The target is a RidA family protein from Pseudomonadota.

Target sequence: MRVGNTVYLAAQTPVVPETNEVAEGGFEGQLHQTFRNLRAMAQACDCTLANVVQVTVYITDISKFGTMNSIMAEYFPQPYPARTTVGAASLARGTMVAIDAILALPD

Starting minibinder sequence: SNSYDMFVQTEFFAPDKDGNEYKVIMTREKGNIYVSKENVKTGKVYKAKYKMTKKIVEKLKKEYGEYFAAAYSLYQ

The predicted pose of the binder on its target:
């Protein structure tokens, strides 16, 4: 959804688009797939992850916070967007992570 | 834990009225809100702990609203 120069991306899940299956490899595999899906959505808006101004990360296991930080650094340039991390009791299809984002379009 | 024990942590940068830049970390955990702000230039850290009430959440919204607006509902 676009409002002026702001795009609200739907929450991304660790589903592999080509197969419609949850990515293998536990939390790490799921998180990588989720970031790849988010990057693809940004590209569909003629943007990159550098245009993301805010993310909300839902994780089911708070002990994975450090791993989440390390992997996020592989996809996002500094400075990072504003980030909210939520410990969720469960996520759809038994997944371990979901991420939504807000983009700011360049002029 | 149950739903009131939900963990939420929001991180953002925000200026004060004098233009000093702070890294702000706001954490909801077990009925409390913890606020940490670090002056990015000096490294000085200021911390506060609040019991999570509607009044405190509105206070934080007034102080930081534009910097965590998307996350505000998660602190209620």
């Amino acid at each position: 959804m676009r409002v002026g120069n702001t795009v609200y991306l739907a929450a991304q899940t660790p589903v592999v688009p080509e197969t419609n299956e949850v990515a293998e490899g536990g939390f790490e595999g799921q998180l990588h797939q989720t970031f790849r899906n988010l990057r693809a959505m940004a590209q569909a808006c003629d943007c990159t992850l550098a245009n993301v101004v805010q993310v909300t990360v839902y994780i089911t296991d708070i002990s994975k916070f450090g791993t989440m930080n390390s992997i996020m650094a592989e996809y996002f340039p500094q400075p990072y967007p504003a980030r909210t991390t939520v410990g969720a009791a469960s996520l759809a299809r038994g997944t371990m992570v979901a991420i939504d984002a807000i983009l700011a379009l360049p002029d | 834990s149950n739903s009131y024990d939900m963990f939420v942590q929001t991180e953002f940068f925000a200026p004060d009225k004098d233009g000093n830049e702070y890294k702000v970390i706001m954490t909801r955990e077990k009925g409390n809100i913890y606020v940490s702000k670090e002056n990015v230039k000096t490294g000085k850290v200021y911390k506060a702990k609040y019991k999570m009430t509607k009044k405190i959440v509105e206070k934080l919204k007034k102080e930081y609203g534009e910097y965590f607006a998307a996350a505000y509902s998660l602190y209620q």

All structures and binding outcomes described here are computed predictions, not measurements.

## Design 1: F12E, A71I, L74M

The binder's F12, in its first strand, grazes target A82. In its second helix, A71 rests against target T84, and L74 brushes target T84 and V86. Is the F12E, A71I, L74M variant a weaker or stronger partner for the target?

Result: Weaker, by prediction, so the starting design remains the running best. The variant cannot be placed reliably on the target. Putting a charge at position 12 or extra bulk at 71 may hurt, but the swaps cannot be judged separately.

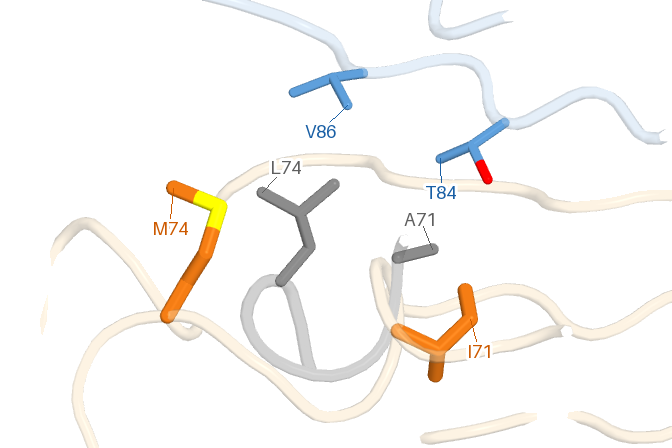
L74M and A71I laid onto the earlier design's pose, with old side chains gray, new ones orange, and target T84 and V86 blue. Only one of the repeated predictions is pictured each time, with dashes for its possible hydrogen bonds; only those that persist from model to model count as bonds in the text.

## Design 2: F7W, Q9V, L74H

In the binder's first strand, F7 lies against target I62 and Q9 against target F65, while the helix's L74 makes only glancing contact. Imagine a version that differs only by F7W, Q9V and L74H. How would its affinity compare?

Result: Higher predicted affinity, making this the running best. W7 reaches target I62, F65 and T85, and V9 keeps the F65 contact. Their backbone hydrogen bonds to target G87 and T85 persist. H74 meets target Y58 and V86, binder A70 gains target Q54, and binder M6 leaves V86. The larger tryptophan ring plausibly covers more nonpolar surface, though any of the swaps could contribute.

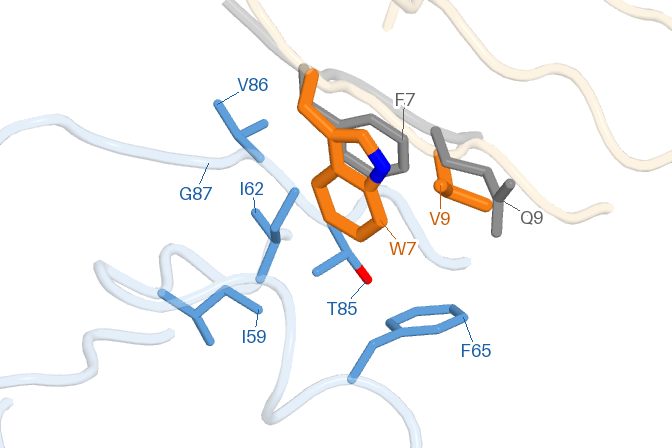
F7W and Q9V with target residues including I62, F65, T85 and G87.

## Design 3: W7V, V9Y, T10A

Binder W7 and V9 share target F65, and neighboring T10 hydrogen-bonds to target T84. Suppose someone swapped in W7V, V9Y and T10A. Would that be an upgrade for binding?

Result: No, a large predicted downgrade, with no dependable bound arrangement. A ring at position 9 may be no substitute for one at 7, and alanine also removes the hydroxyl at 10.

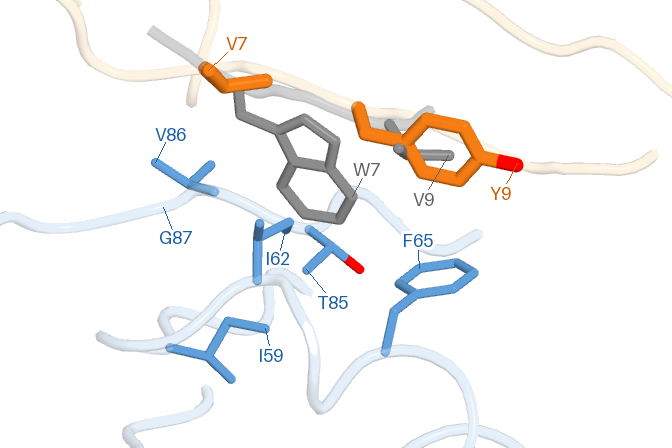
W7V and V9Y with target residues including I62, F65 and T85.

## Design 4: E11D, A14M, A70G

Binder E11 holds target R83 through a salt bridge and a backbone hydrogen bond. Farther along the strand, A14 has no lasting target contact, while the helix's A70 touches target Q54. Does the E11D, A14M, A70G variant lose affinity?

Result: No, it gains predicted affinity and becomes the running best. D11 keeps both links to target R83 and also nestles against it. M14 stays uninvolved, G70 only skims target Q54, and binder A71 settles against target T84. The shorter acid may fit the arginine more snugly, or glycine may let the helix sit closer.

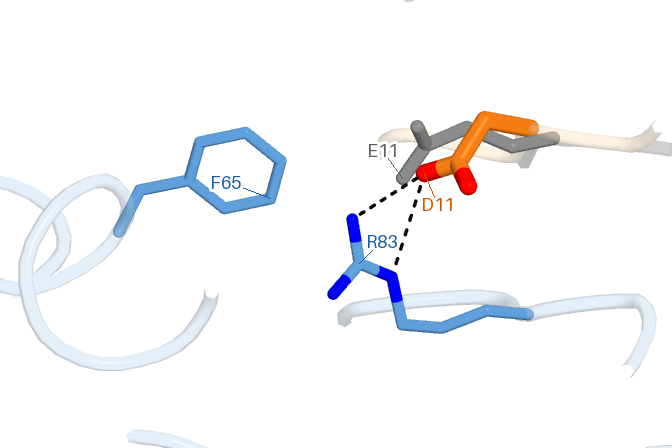
E11D with target F65 and R83.

## Design 5: W7R, V9S, H74F

Binder W7 and V9 cover the patch around target I62 and F65, and H74 now leans on target T84 and V86. Could you tell me whether W7R, V9S and H74F make this a weaker binder?

Result: Yes, much weaker in the prediction, and its placement is uncertain. Charged arginine and small, polar serine probably suit that greasy patch poorly. The effect of H74F cannot be separated from theirs.

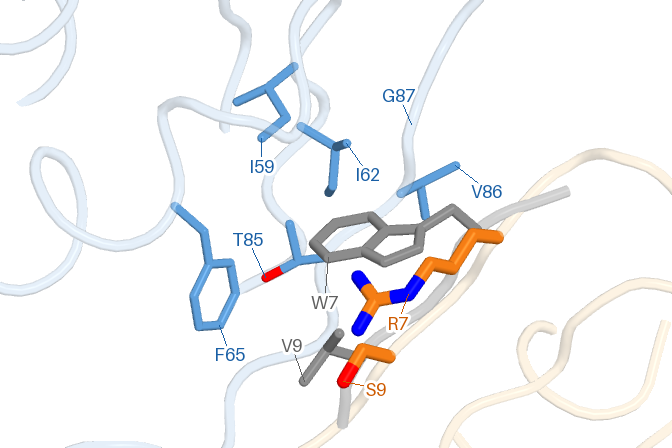
W7R and V9S with target residues including I62, F65 and T85.

## Design 6: Y4K, G70A, H74S

Y4, in a binder loop, lies against target I62 and G87. In the helix, G70 skims target Q54 and H74 covers target T84 and V86. What's the binding outcome of Y4K, G70A and H74S?

Result: A large predicted reduction, with no trustworthy bound structure. Serine may be too short to cover the target strand as histidine does, although the other swaps could share the blame.

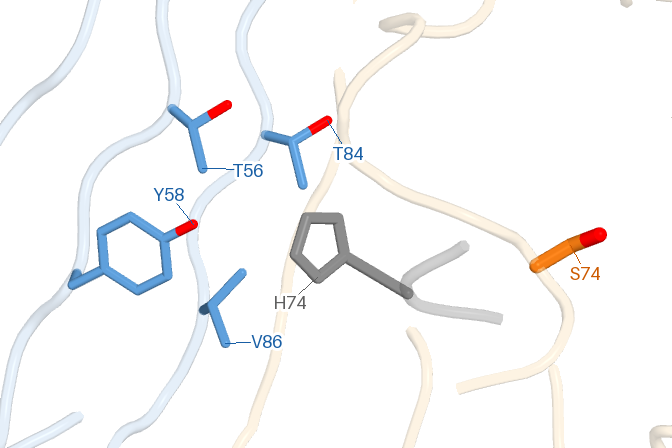
H74S laid onto the earlier design's pose, with target T56, Y58, T84 and V86.

## Design 7: Y4F, V9E, T10V

Binder Y4 touches target I62 and G87, V9 sits against target F65, and T10 hydrogen-bonds to target T84. Is the Y4F, V9E, T10V variant a weaker or stronger partner?

Result: Far weaker, the prediction suggests, and no clear binding arrangement emerges. Likely liabilities are a negative charge beside the ring of target F65 and the loss of the hydroxyl at binder position 10.

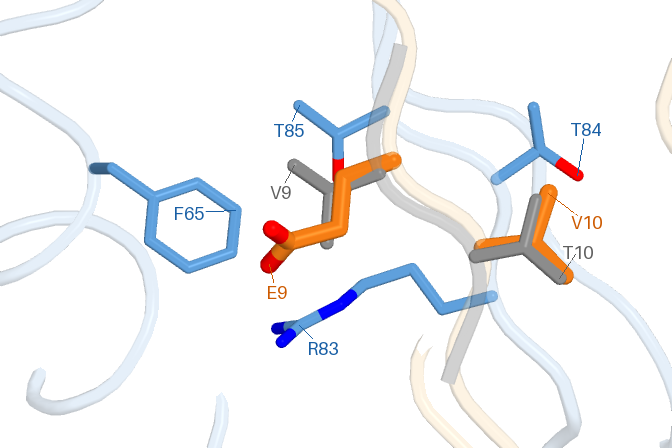
V9E and T10V with target F65, R83, T84 and T85.

## Design 8: Y4D, F13N, K23E

Binder Y4 contacts target I62 and G87, whereas F13 and K23, in the first and second strands, have no consistent target partner. Imagine a version differing from the running best only by Y4D, F13N and K23E. How would its affinity compare?

Result: Higher computed affinity, and all three swaps carry forward. None of the new residues holds a target contact, and binder A71 eases away from target T84. The binder becomes more negatively charged, but the contacts do not explain the gain.

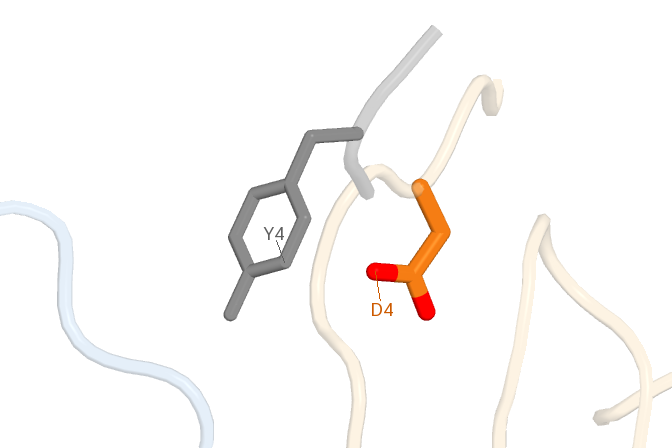
Y4D with the old binder laid onto the new pose and no target residue close enough to draw.

## Design 9: V8S, F12Y, Y67F

On the binder's first strand, V8 rests on target V86, and F12 now sits against target A82. The helix's Y67 also grazes A82. Suppose someone swapped in V8S, F12Y and Y67F. Would that be an upgrade?

Result: No, a steep predicted downgrade, leaving the binder's position unresolved. Serine may give up a useful valine-to-valine contact, and an added hydroxyl at position 12 could fit poorly.

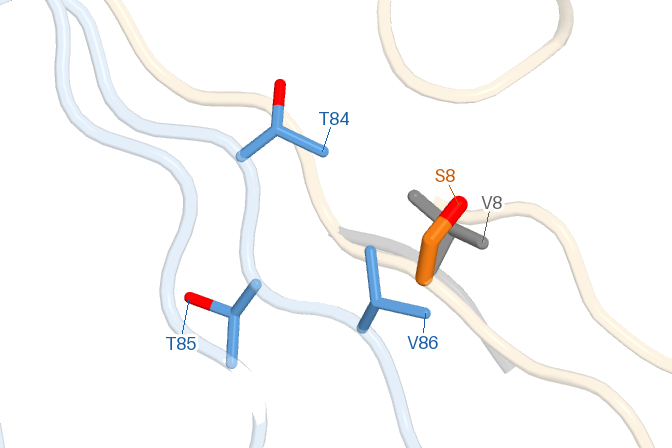
V8S with target T84, T85 and V86.

## Design 10: V9Q, G70P, H74L

Binder V9 meets target F65, G70 brushes target Q54, and H74 spans target T84 and V86. Does the V9Q, G70P, H74L variant lose affinity?

Result: Yes, a great deal of predicted affinity is lost. Q9 keeps its backbone bond to target T85 but loses F65, and L74 retains only target V86. P70 presses against target Q54 and binder A71 regains target T84, yet these gains apparently do not compensate. Proline may also strain the helix.

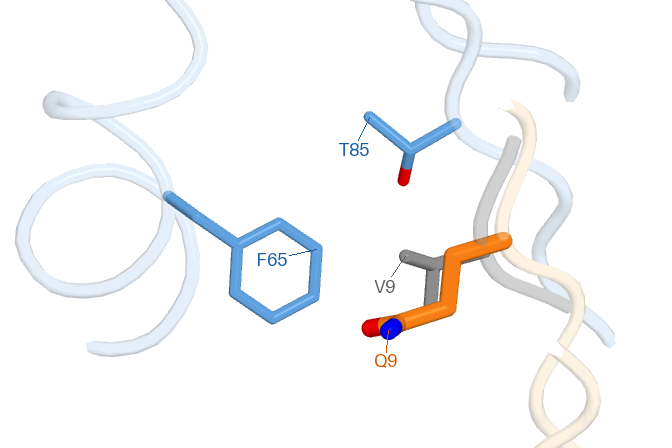
V9Q with target F65 and T85.

## Design 11: V9A, T10V, D11E

Along the binder strand, V9 touches target F65, T10 hydrogen-bonds to target T84, and D11 pairs with target R83. Might V9A, T10V and D11E make this a weaker binder?

Result: Yes, a far weaker one, as modelled. A9 still reaches target F65, but V10 touches target T84 without the hydrogen bond. E11 keeps its salt bridge and backbone bond while losing the snug fit against target R83. Binder F12 and H74 also loosen from target A82 and V86, respectively. Several small losses may be adding up.

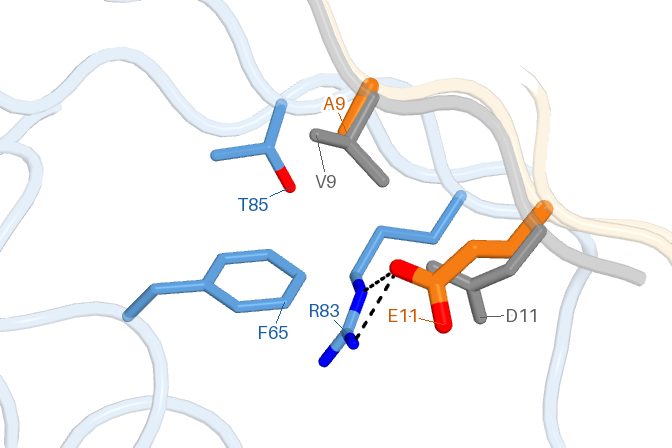
D11E and V9A with target F65, R83 and T85.

## Design 12: V9I, D11K, A71R

Binder V9 lies against target F65, D11 forms the salt bridge with target R83, and A71 just reaches target T84. What's the binding outcome of V9I, D11K and A71R?

Result: A sharp reduction in predicted binding, without a reliable placement. Lysine puts a positive charge opposite target R83, so repulsion is a reasonable suspect. Arginine may also be too bulky for position 71.

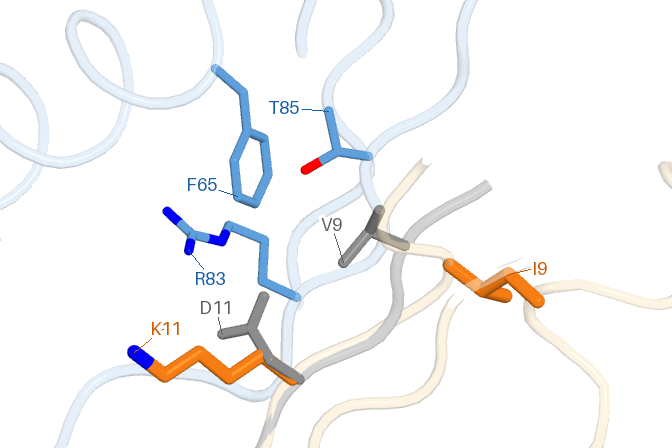
D11K and V9I laid onto the earlier design's pose, with target F65, R83 and T85.

## Design 13: D11E, Y67F, A71F

Binder D11 nestles against target R83, while Y67 and A71 lightly touch target A82 and T84, respectively. Is the D11E, Y67F, A71F variant a weaker or stronger partner?

Result: Much weaker, it appears from the prediction. E11 again keeps its bonds to target R83 but loses the close fit. F67 still grazes target A82, and F71 finds no lasting partner. Binder F12 and H74 lose their hold on target A82 and T84, respectively. The longer acid or the large ring at 71 may nudge the surfaces apart.

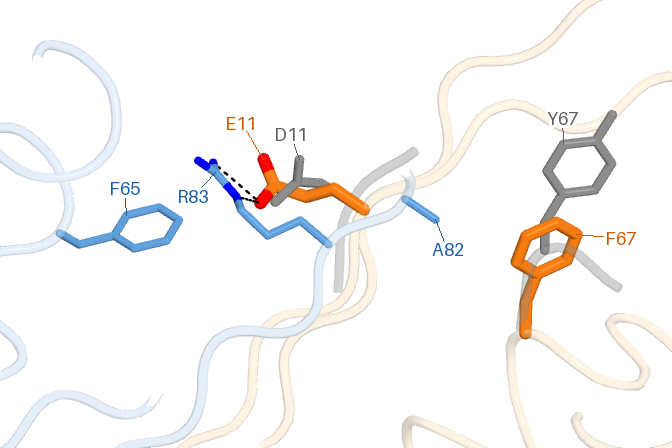
D11E and Y67F with target F65, A82 and R83.

## Design 14: V9E

Binder V9 sets its side chain against target F65 and bonds through its backbone to target T85. Imagine changing the running best only by V9E. How would its affinity compare?

Result: Lower predicted affinity. E9 keeps the backbone bond but loses target F65, suggesting that valine's nonpolar contact adds something beyond strand pairing. The drop is milder than in design 7, hinting that the other swaps there also hurt, although that design had a different parent.

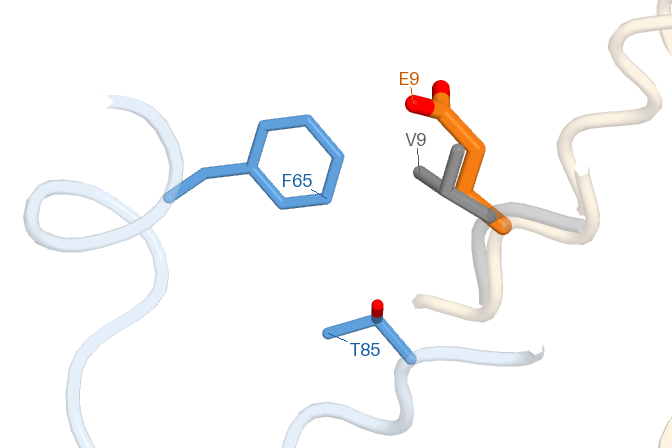
V9E with target F65 and T85.

## Design 15: T10D

Binder T10 hydrogen-bonds to target T84 from within the paired strand. Suppose someone swapped in T10D alone. Would binding get an upgrade?

Result: No, a major predicted downgrade. D10 keeps a hydrogen bond to target T84 and fits against it, and binder W7 even gains target I59, so the contacts do not explain the loss. Aspartate may be costly to bury, and it generally favors strands less than threonine does.

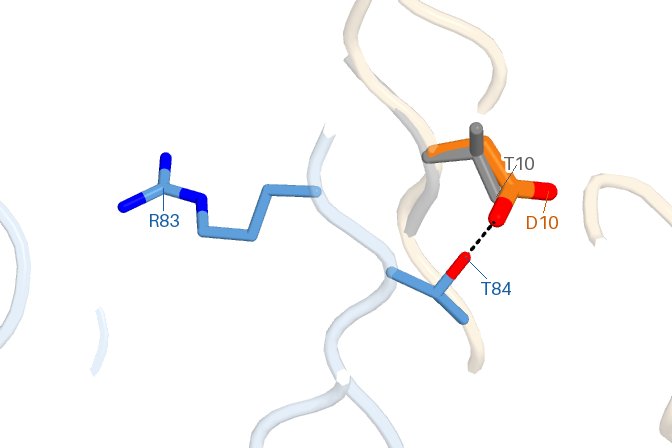
T10D with target R83 and T84.

## Design 16: F12V

The binder's F12 rests against target A82, at one end of the paired strands. Does the F12V variant lose affinity?

Result: Yes, predicted affinity falls a long way, and the bound arrangement becomes uncertain. Valine is nonpolar and well suited to strands, so those qualities seem insufficient here. The ring's size or shape probably matters, either for reaching the target or for supporting the binder's own fold.

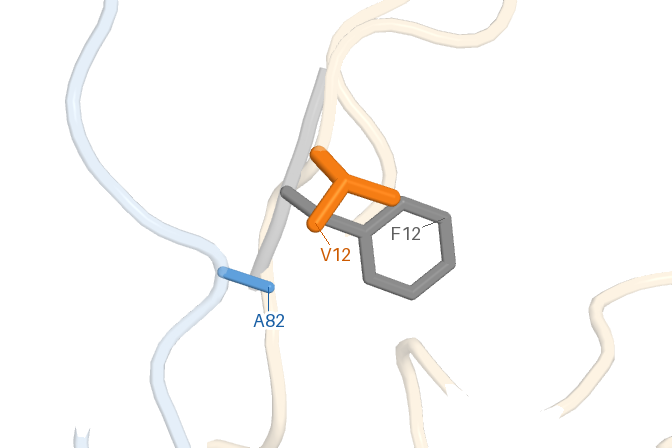
F12V laid onto the earlier design's pose, with target A82.

## Design 17: V9T, F12M, A71I

Binder V9 contacts target F65, F12 contacts target A82, and A71 skims target T84. Can you say whether V9T, F12M and A71I weaken this binder?

Result: Yes, it is predicted to be far weaker. T9 and M12 preserve their predecessors' contacts, but I71 has no stable partner, and binder H74 comes away from target T84 and V86. Extra bulk at 71 may displace the helix, though no design tests that swap alone.

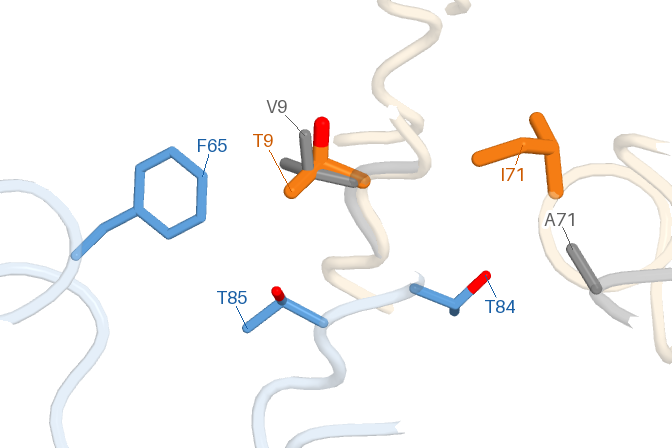
V9T and A71I with target F65, T84 and T85.

## Design 18: M52L

M52 sits in a binder loop and makes no sustained contact with the target. What's the binding outcome of M52L?

Result: A predicted improvement, and a new running best. L52 does not engage the target either, so its contacts offer no explanation. An indirect effect on the binder's fold is possible.

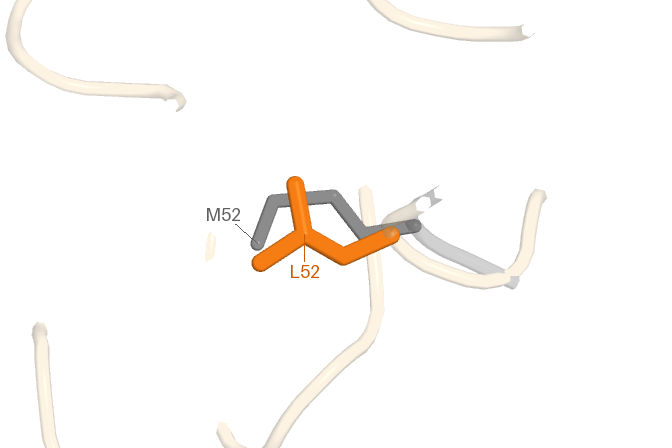
M52L, with no target residue near enough to draw.

## What the predictions favor

Design 18 is the overall best, with far better predicted binding than the start. It carries Y4D, F7W, Q9V, E11D, F13N, A14M, K23E, M52L, A70G and L74H.

Final sequence: SNSDDMWVVTDFNMPDKDGNEYEVIMTREKGNIYVSKENVKTGKVYKAKYKLTKKIVEKLKKEYGEYFAGAYSHYQ

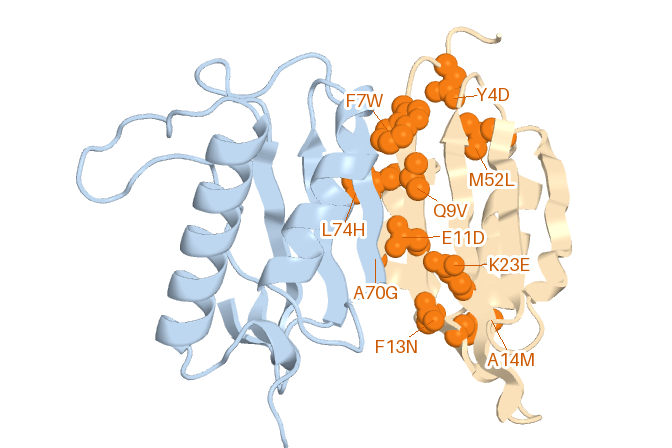
The whole final complex, with the target pale blue, the binder pale orange, and side chains that differ from the start as orange spheres.

The predictions favor a binder strand paired with the target's strand, with backbone hydrogen bonds from binder positions 7, 9 and 11 to target G87, T85 and R83. Its favored nonpolar side chains are tryptophan at 7 over target I62, F65 and T85, valine at 8 against target V86, valine at 9 against target F65, and phenylalanine at 12 against target A82. Threonine at 10 hydrogen-bonds to target T84, and aspartate at 11 forms a close salt bridge with target R83. From the binder's second helix, a small alanine at 71 meets target T84, and histidine at 74 covers target Y58, T84 and V86.

Single swaps argue most directly against an acid at binder position 9 or 10, and against shrinking the ring at 12 to valine. Less certainly, because the swaps come in groups, the predictions also favor avoiding a small or charged residue at 7, serine at 8 or 74, a longer acid or a positive charge at 11, and bulk at 71.